Designing a minibinder against a DsrE family peroxiredoxin

Let us begin with a tryptophan. It is the very last residue of our target, a DsrE family peroxiredoxin from the TACK group, and it ends a strand flanked by helices. Our 84-residue binder lays a strand of its own alongside. All the structures and binding effects we will meet are inferred by computation, not observed.

The target sequence: MADKIAFLATMPPADTPRISTMLGYALAALSMGFDVLIFWTLDGAHVVKKKVFEKLDKEIQSRFKQIMEMGGKMWLCSSAAATFNIKEDEVVEGVKIMGIASFYEYAADSKITLSW

The starting binder: SSEEEEMEKRLEEILEEVKEEKEKGDGNPIVILYDADPNMTKEETEKHMEEIKEALEENGGYDVVIIEFDSDMMLIFLQMLAKQ

At the outset, the binder's first strand pairs with the target's Thr113 and Ser115. Its second helix lies against the target's Leu42 and Ile100, and its third against Tyr25 and Phe34. Each step is compared with the parent sequence, the best design so far. Substitutions are always in the binder.

Step 1. Tyr34His ranks better and becomes the parent sequence. On the first strand, tyrosine only grazes the target's Ser115. Histidine hydrogen-bonds to it and rests against Trp116, so a smaller polar ring seems to suit this spot.

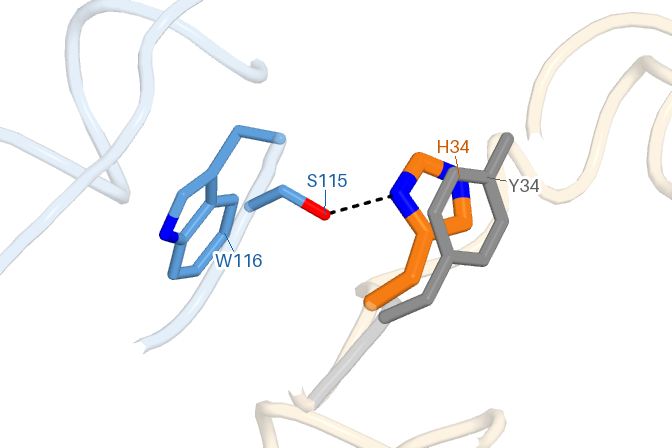
Tyr34His beside the target's Ser115 and Trp116, with the old side chain gray, the new one orange and target residues blue. In every panel, a dashed line is a polar contact in that particular model; some don't hold up in repeat predictions, and the text doesn't count them.

Step 2. Ile30Leu leaves predicted affinity about level, and we keep the parent sequence. Leucine, on the same strand, holds the target's Tyr104 and also reaches Ala107, apparently too small an addition to matter.

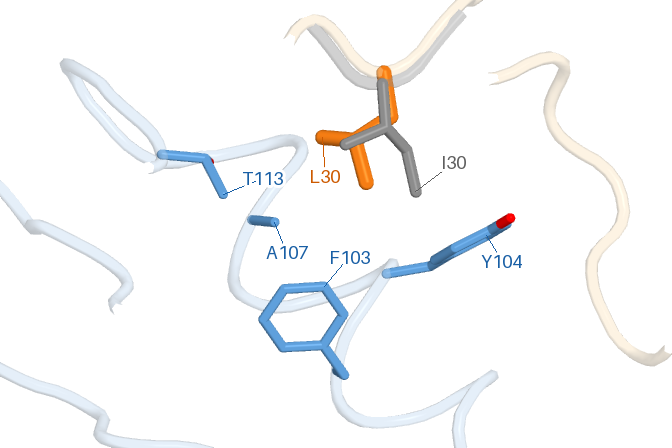
Ile30Leu with the target's Phe103, Tyr104, Ala107 and Thr113.

Step 3. With Ile30Val, His34Thr and Asn59Thr together, predicted affinity falls sharply. Valine loses the target's Tyr104, Thr34 loses Trp116, and Thr59 in the second helix only brushes Ile100. The binder settles differently, and its Leu33 gives up backbone bonds to the target strand. That disturbed pairing may explain the drop.

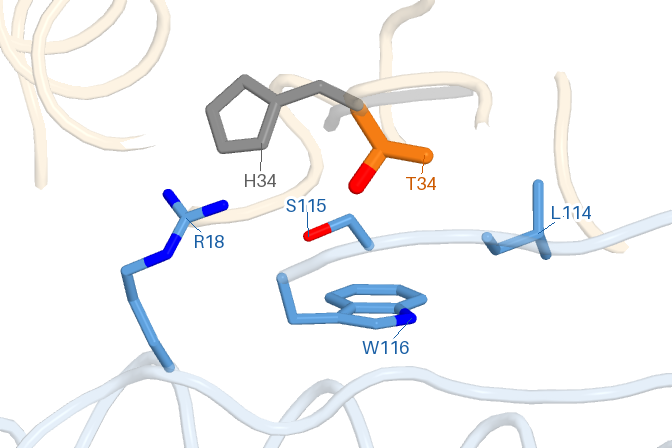
His34Thr near the target's Arg18, Ser115 and Trp116, with the old binder laid onto the new pose.

Step 4. Met74Val underperforms in silico. From the third helix, methionine reaches the target's Phe7, Tyr25 and Leu114. The shorter valine trades Phe7 for Trp116, while the binder's Leu75 lets go of Tyr25. The helix may fit less snugly in this parent sequence.

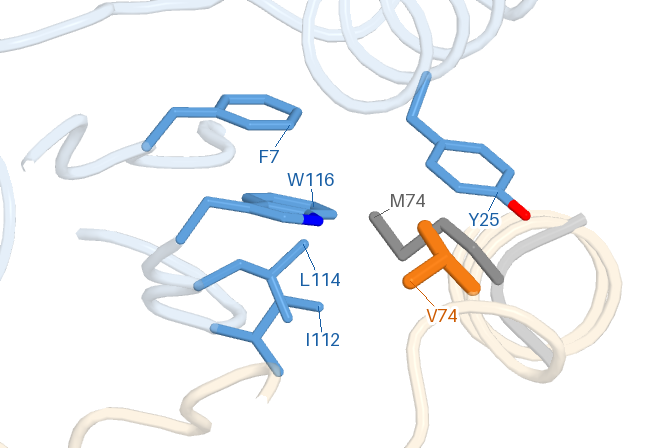
Met74Val among the target's Phe7, Tyr25, Leu114 and Trp116.

Step 5. The combination of Lys22Arg, Ile30Leu and Ala55Phe is expected to enhance affinity, and we carry all three forward. Arg22, in the first helix, hydrogen-bonds to the backbone of the target's Ser110, and Leu30 spans Phe103, Tyr104 and Ala107. In the second helix, where alanine hardly made contact, Phe55 spreads over Thr41, Leu42, Cys77, Ser79 and Ile100. Covering that largely nonpolar patch is an attractive explanation, but only Ile30Leu has been tested alone, and it was neutral.

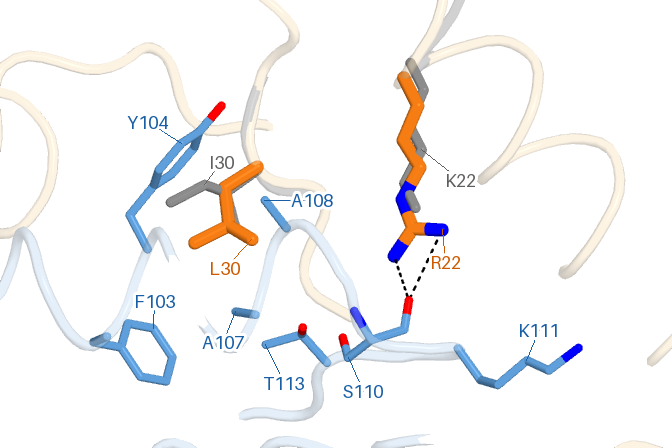
Ile30Leu and Lys22Arg with the target's Phe103, Tyr104, Ala107 and Ser110.

Step 6. Met74Val, tried on the new parent sequence, ranks about the same and is not kept. Valine again loses the target's Phe7 while holding Tyr25 and Leu114. Its cost seems to depend on the rest of the binder.

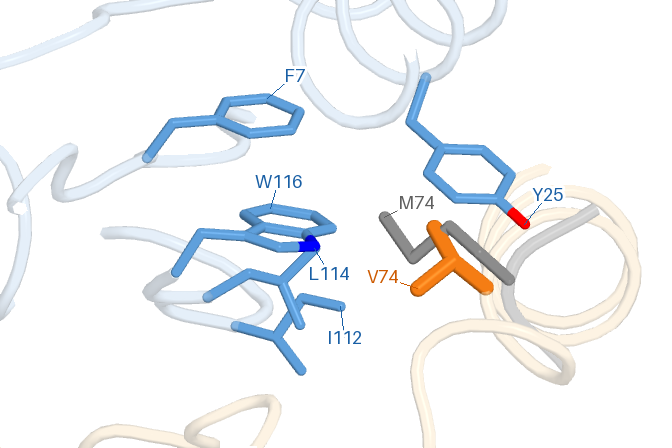
Met74Val with the target's Phe7, Tyr25 and Leu114.

Step 7. Asp37Gln, Asp72Asn and Ala82Glu together rank worse. Gln37, in a loop, removes a like-charge pairing with the target's Asp15, which should be welcome, but the binder's Asp35 loses its backbone bond to Arg18. In the third helix, Asn72 stays peripheral, while Glu82 brings charge against the target's nonpolar Met32 and Phe34. Either the lost bond or the new charge could be the cost.

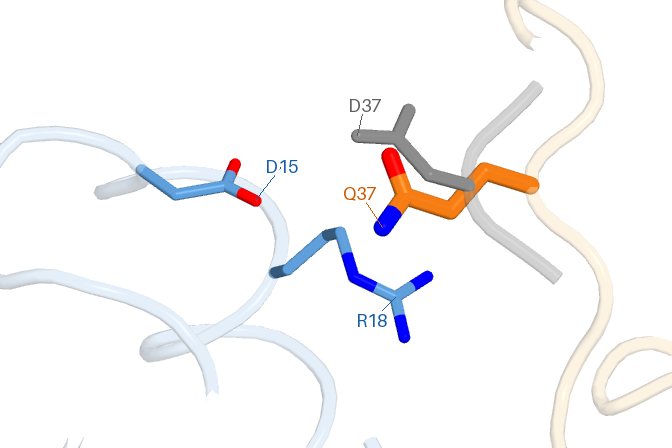
Asp37Gln beside the target's Asp15 and Arg18.

Step 8. Asn59Glu makes no appreciable difference to the ranking, so asparagine stays. Glutamate keeps the target's Ile100 and adds a hydrogen bond to Ser79, which may only repay the water it must shed.

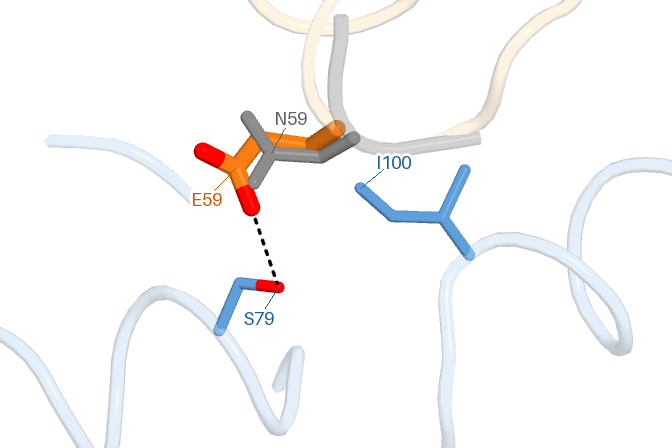
Asn59Glu with the target's Ser79 and Ile100.

Step 9. Ile32Tyr, Asp35Trp and Leu81Tyr are expected to reduce affinity greatly. On the first strand, Tyr32 reaches the target's Phe103 but leaves Leu114 and Ser115, and Trp35 forfeits the salt bridge to Arg18. Tyr81, in the third helix, exchanges Ile112 for Lys111. These large rings probably fit poorly, though we cannot separate their effects.

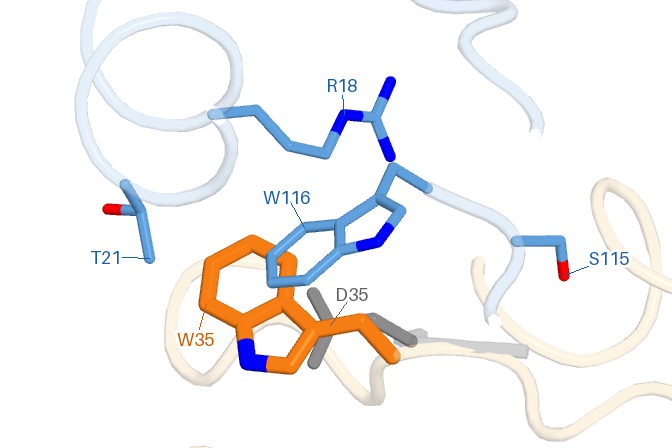
Asp35Trp among the target's Arg18, Thr21, Ser115 and Trp116.

Step 10. Leu15Met, Leu30Phe and Asp37Pro rank far worse. Position 15, in the first helix, remains marginal, and Phe30 adds the target's Thr113, but Pro37 loses its hold on Arg18. The binder's Arg22, Asn28 and Asp35 all lose hydrogen bonds, suggesting that the bulkier ring or the rigid proline unsettles its surroundings.

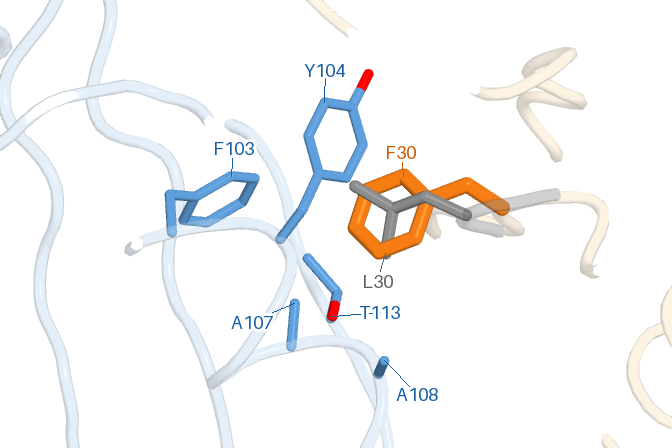
Leu30Phe with the target's Phe103, Tyr104, Ala107 and Thr113.

Step 11. Under Leu30Phe, Phe55Lys and Leu78His, predicted affinity falls steeply. Phe30 again adds the target's Thr113. Lys55 bonds to Ser79 but abandons Thr41, Cys77 and Ile100, and His78 in the third helix leaves Ala28, Ala29, Met32 and Phe34 for Tyr25. The binder repositions, plausibly because polar groups have replaced its nonpolar anchors.

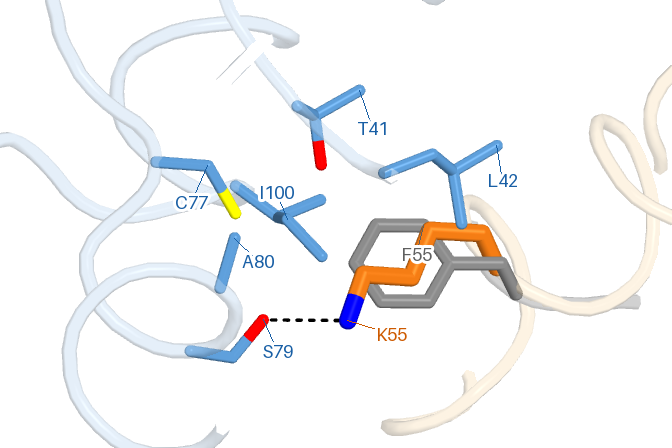
Phe55Lys with the target's Thr41, Leu42, Cys77, Ser79 and Ile100.

Step 12. Gly60Phe, Phe69Tyr and Met74Ile underperform in silico by a wide margin. Phe60, in the second helix, gains the target's Ile100, Ala101 and Tyr104. Tyr69, on the second strand, keeps Leu114. Ile74 loses Phe7, but so did valine at no cost in this parent sequence. The contacts leave this large drop unexplained.

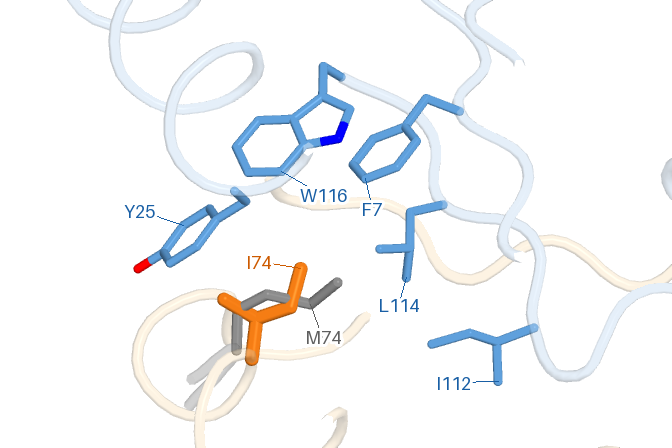
Met74Ile among the target's Phe7, Tyr25 and Leu114.

Step 13. Predicted affinity falls with Ile32Val, Asp35Ala and Tyr62Arg. Val32 keeps isoleucine's partners. Ala35 preserves the backbone bonds but cannot form the salt bridge to the target's Arg18, and Arg62, in a loop, keeps Tyr104 but leaves Ile100. Both losses are reasonable suspects.

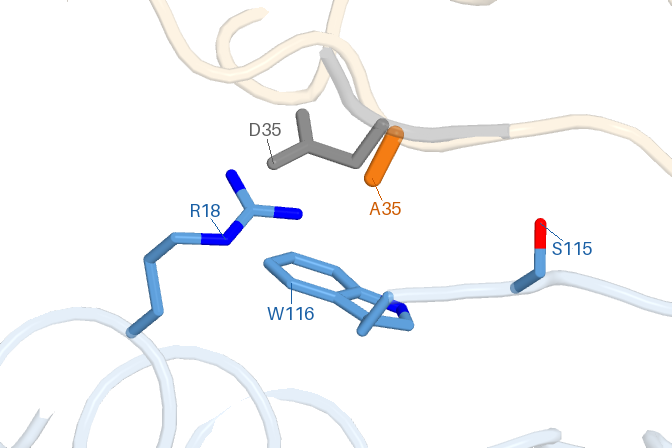
Asp35Ala with the target's Arg18, Ser115 and Trp116.

Step 14. Asp37Ile, Leu75Ile and Leu81Arg rank far worse. The variant cannot be placed reliably on the target, so we have no new contacts to read. In the parent sequence, these positions meet the target's Arg18, Tyr25, and Phe34 with Ile112, respectively. Charge against that last, nonpolar pair is one possible problem.

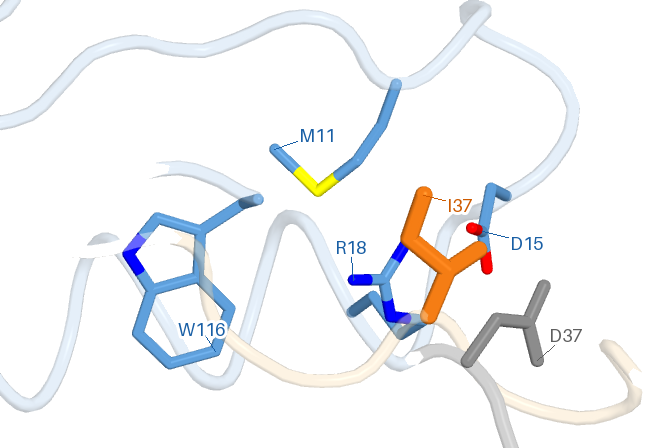
Asp37Ile near the target's Asp15 and Arg18, with the variant laid onto the earlier design's pose.

Step 15. Ser71Glu, Met74Val and Phe77Leu, all in the third helix, outperform the parent sequence in silico and replace it. Glu71 retains serine's backbone bond to the target's Tyr25, reaches Thr21 and hydrogen-bonds to Trp116. Val74 trades Phe7 for Trp116, and Leu77 holds Ile112 as phenylalanine did. Since valine alone was neutral here, the gain presumably needs one or both companions, perhaps through glutamate's longer reach.

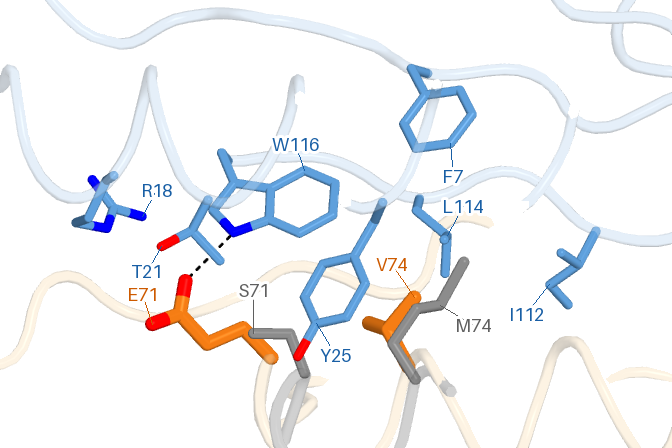
Met74Val and Ser71Glu with the target's Phe7, Thr21, Tyr25, Leu114 and Trp116.

Step 16. Arg22Val, Val31Ile and Phe69Leu bring a large fall in predicted affinity. Val22 loses the bond to the target's Ser110, and Leu69 scarcely reaches Leu114, while position 31 on the first strand remains peripheral. The shorter side chains at 22 and 69 are the likelier causes.

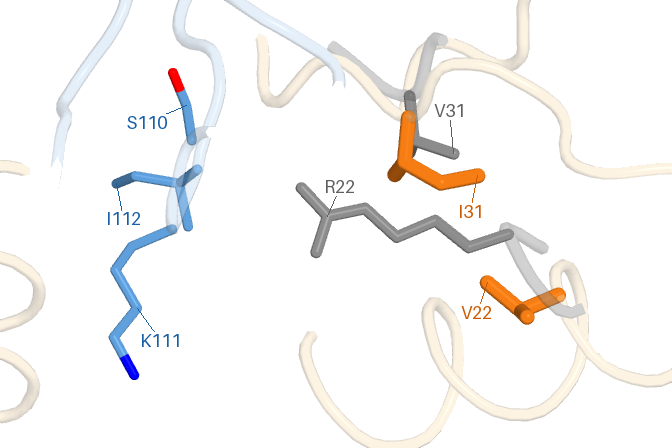
Arg22Val and Val31Ile near the target's Ser110, Lys111 and Ile112.

Step 17. Glu51Gln, Leu77Ser and Gln79Met are expected to reduce affinity substantially. Position 51 in the second helix and position 79 in the third hardly meet the target, before or after. Small, polar Ser77 all but releases the target's Ile112, and the binder's Glu71 loses its hydrogen bonds. We might infer that position 77 needs nonpolar bulk.

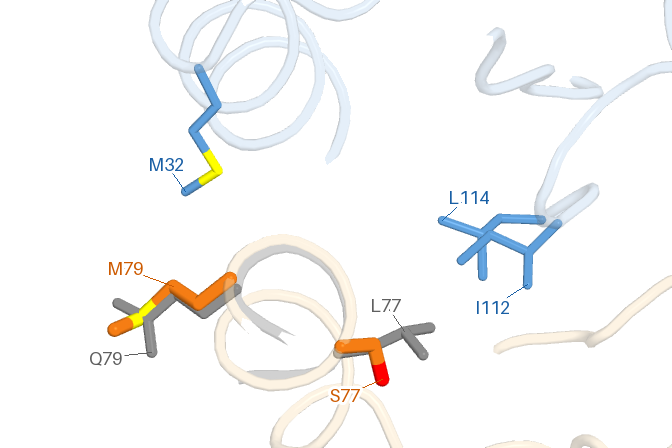
Leu77Ser and Gln79Met with the target's Met32, Ile112 and Leu114.

Step 18. Leu15Val, Val31Ile and Asn59Phe rank worse. Val15 loses a faint contact with the target's Ile112, and Ile31 stays marginal. Phe59 meets Ser79 and Ile100 just as asparagine did, but the binder's Tyr62 loses Ile100, perhaps through crowding, and its Arg22 loses Ser110.

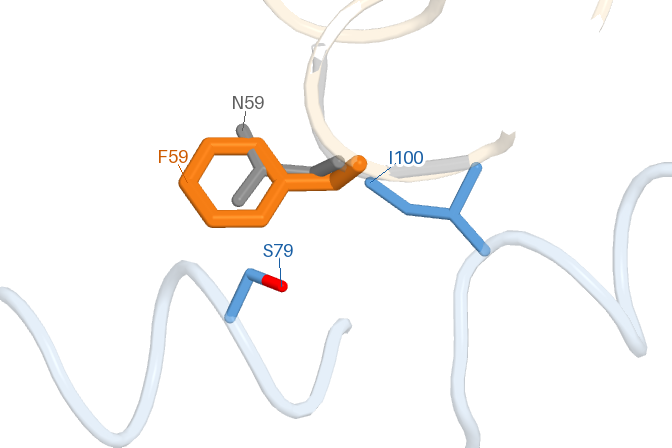
Asn59Phe beside the target's Ser79 and Ile100.

The best design overall comes from step 15 and includes the substitutions of steps 1 and 5. It ranks far better than the start, and its interface is predicted with confidence.

The final binder: SSEEEEMEKRLEEILEEVKEEREKGDGNPLVILHDADPNMTKEETEKHMEEIKEFLEENGGYDVVIIEFDEDMVLILLQMLAKQ

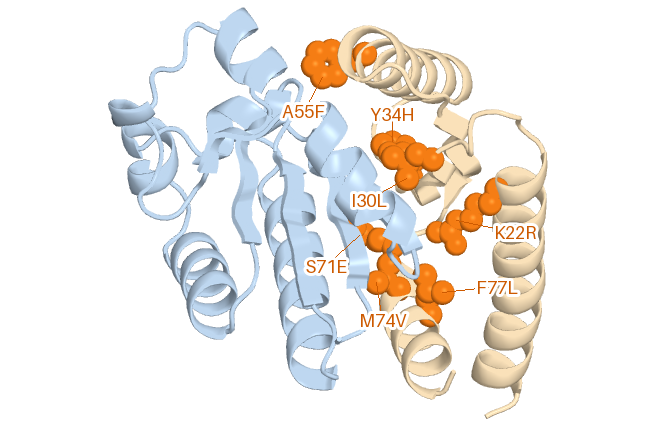
The whole final complex, with the target pale blue, the binder pale orange and side chains that differ from the start as orange spheres.

So what does this target want? The predictions favor a binder strand paired through Leu33 and Asp35 with the target's Thr113 and Ser115. Along it, they favor aspartate at 35 for the target's Arg18, histidine at 34 for Ser115 and Trp116, and leucine or isoleucine at 30 for Tyr104.

Around that strand, with less certainty because these positions changed in groups, they favor an aromatic ring at binder position 55 over the target's Leu42 and Ile100, and phenylalanine at 69 against Leu114. They also favor nonpolar side chains at 77, 78 and 81 for the surface around the target's Met32, Phe34 and Ile112. Long polar side chains, Arg22 and Glu71, supply hydrogen bonds to the target's Ser110 and Trp116.

The predictions disfavor designs that put charged or polar groups on those nonpolar patches, add large rings along the paired strand, or give up the salt bridge to the target's Arg18.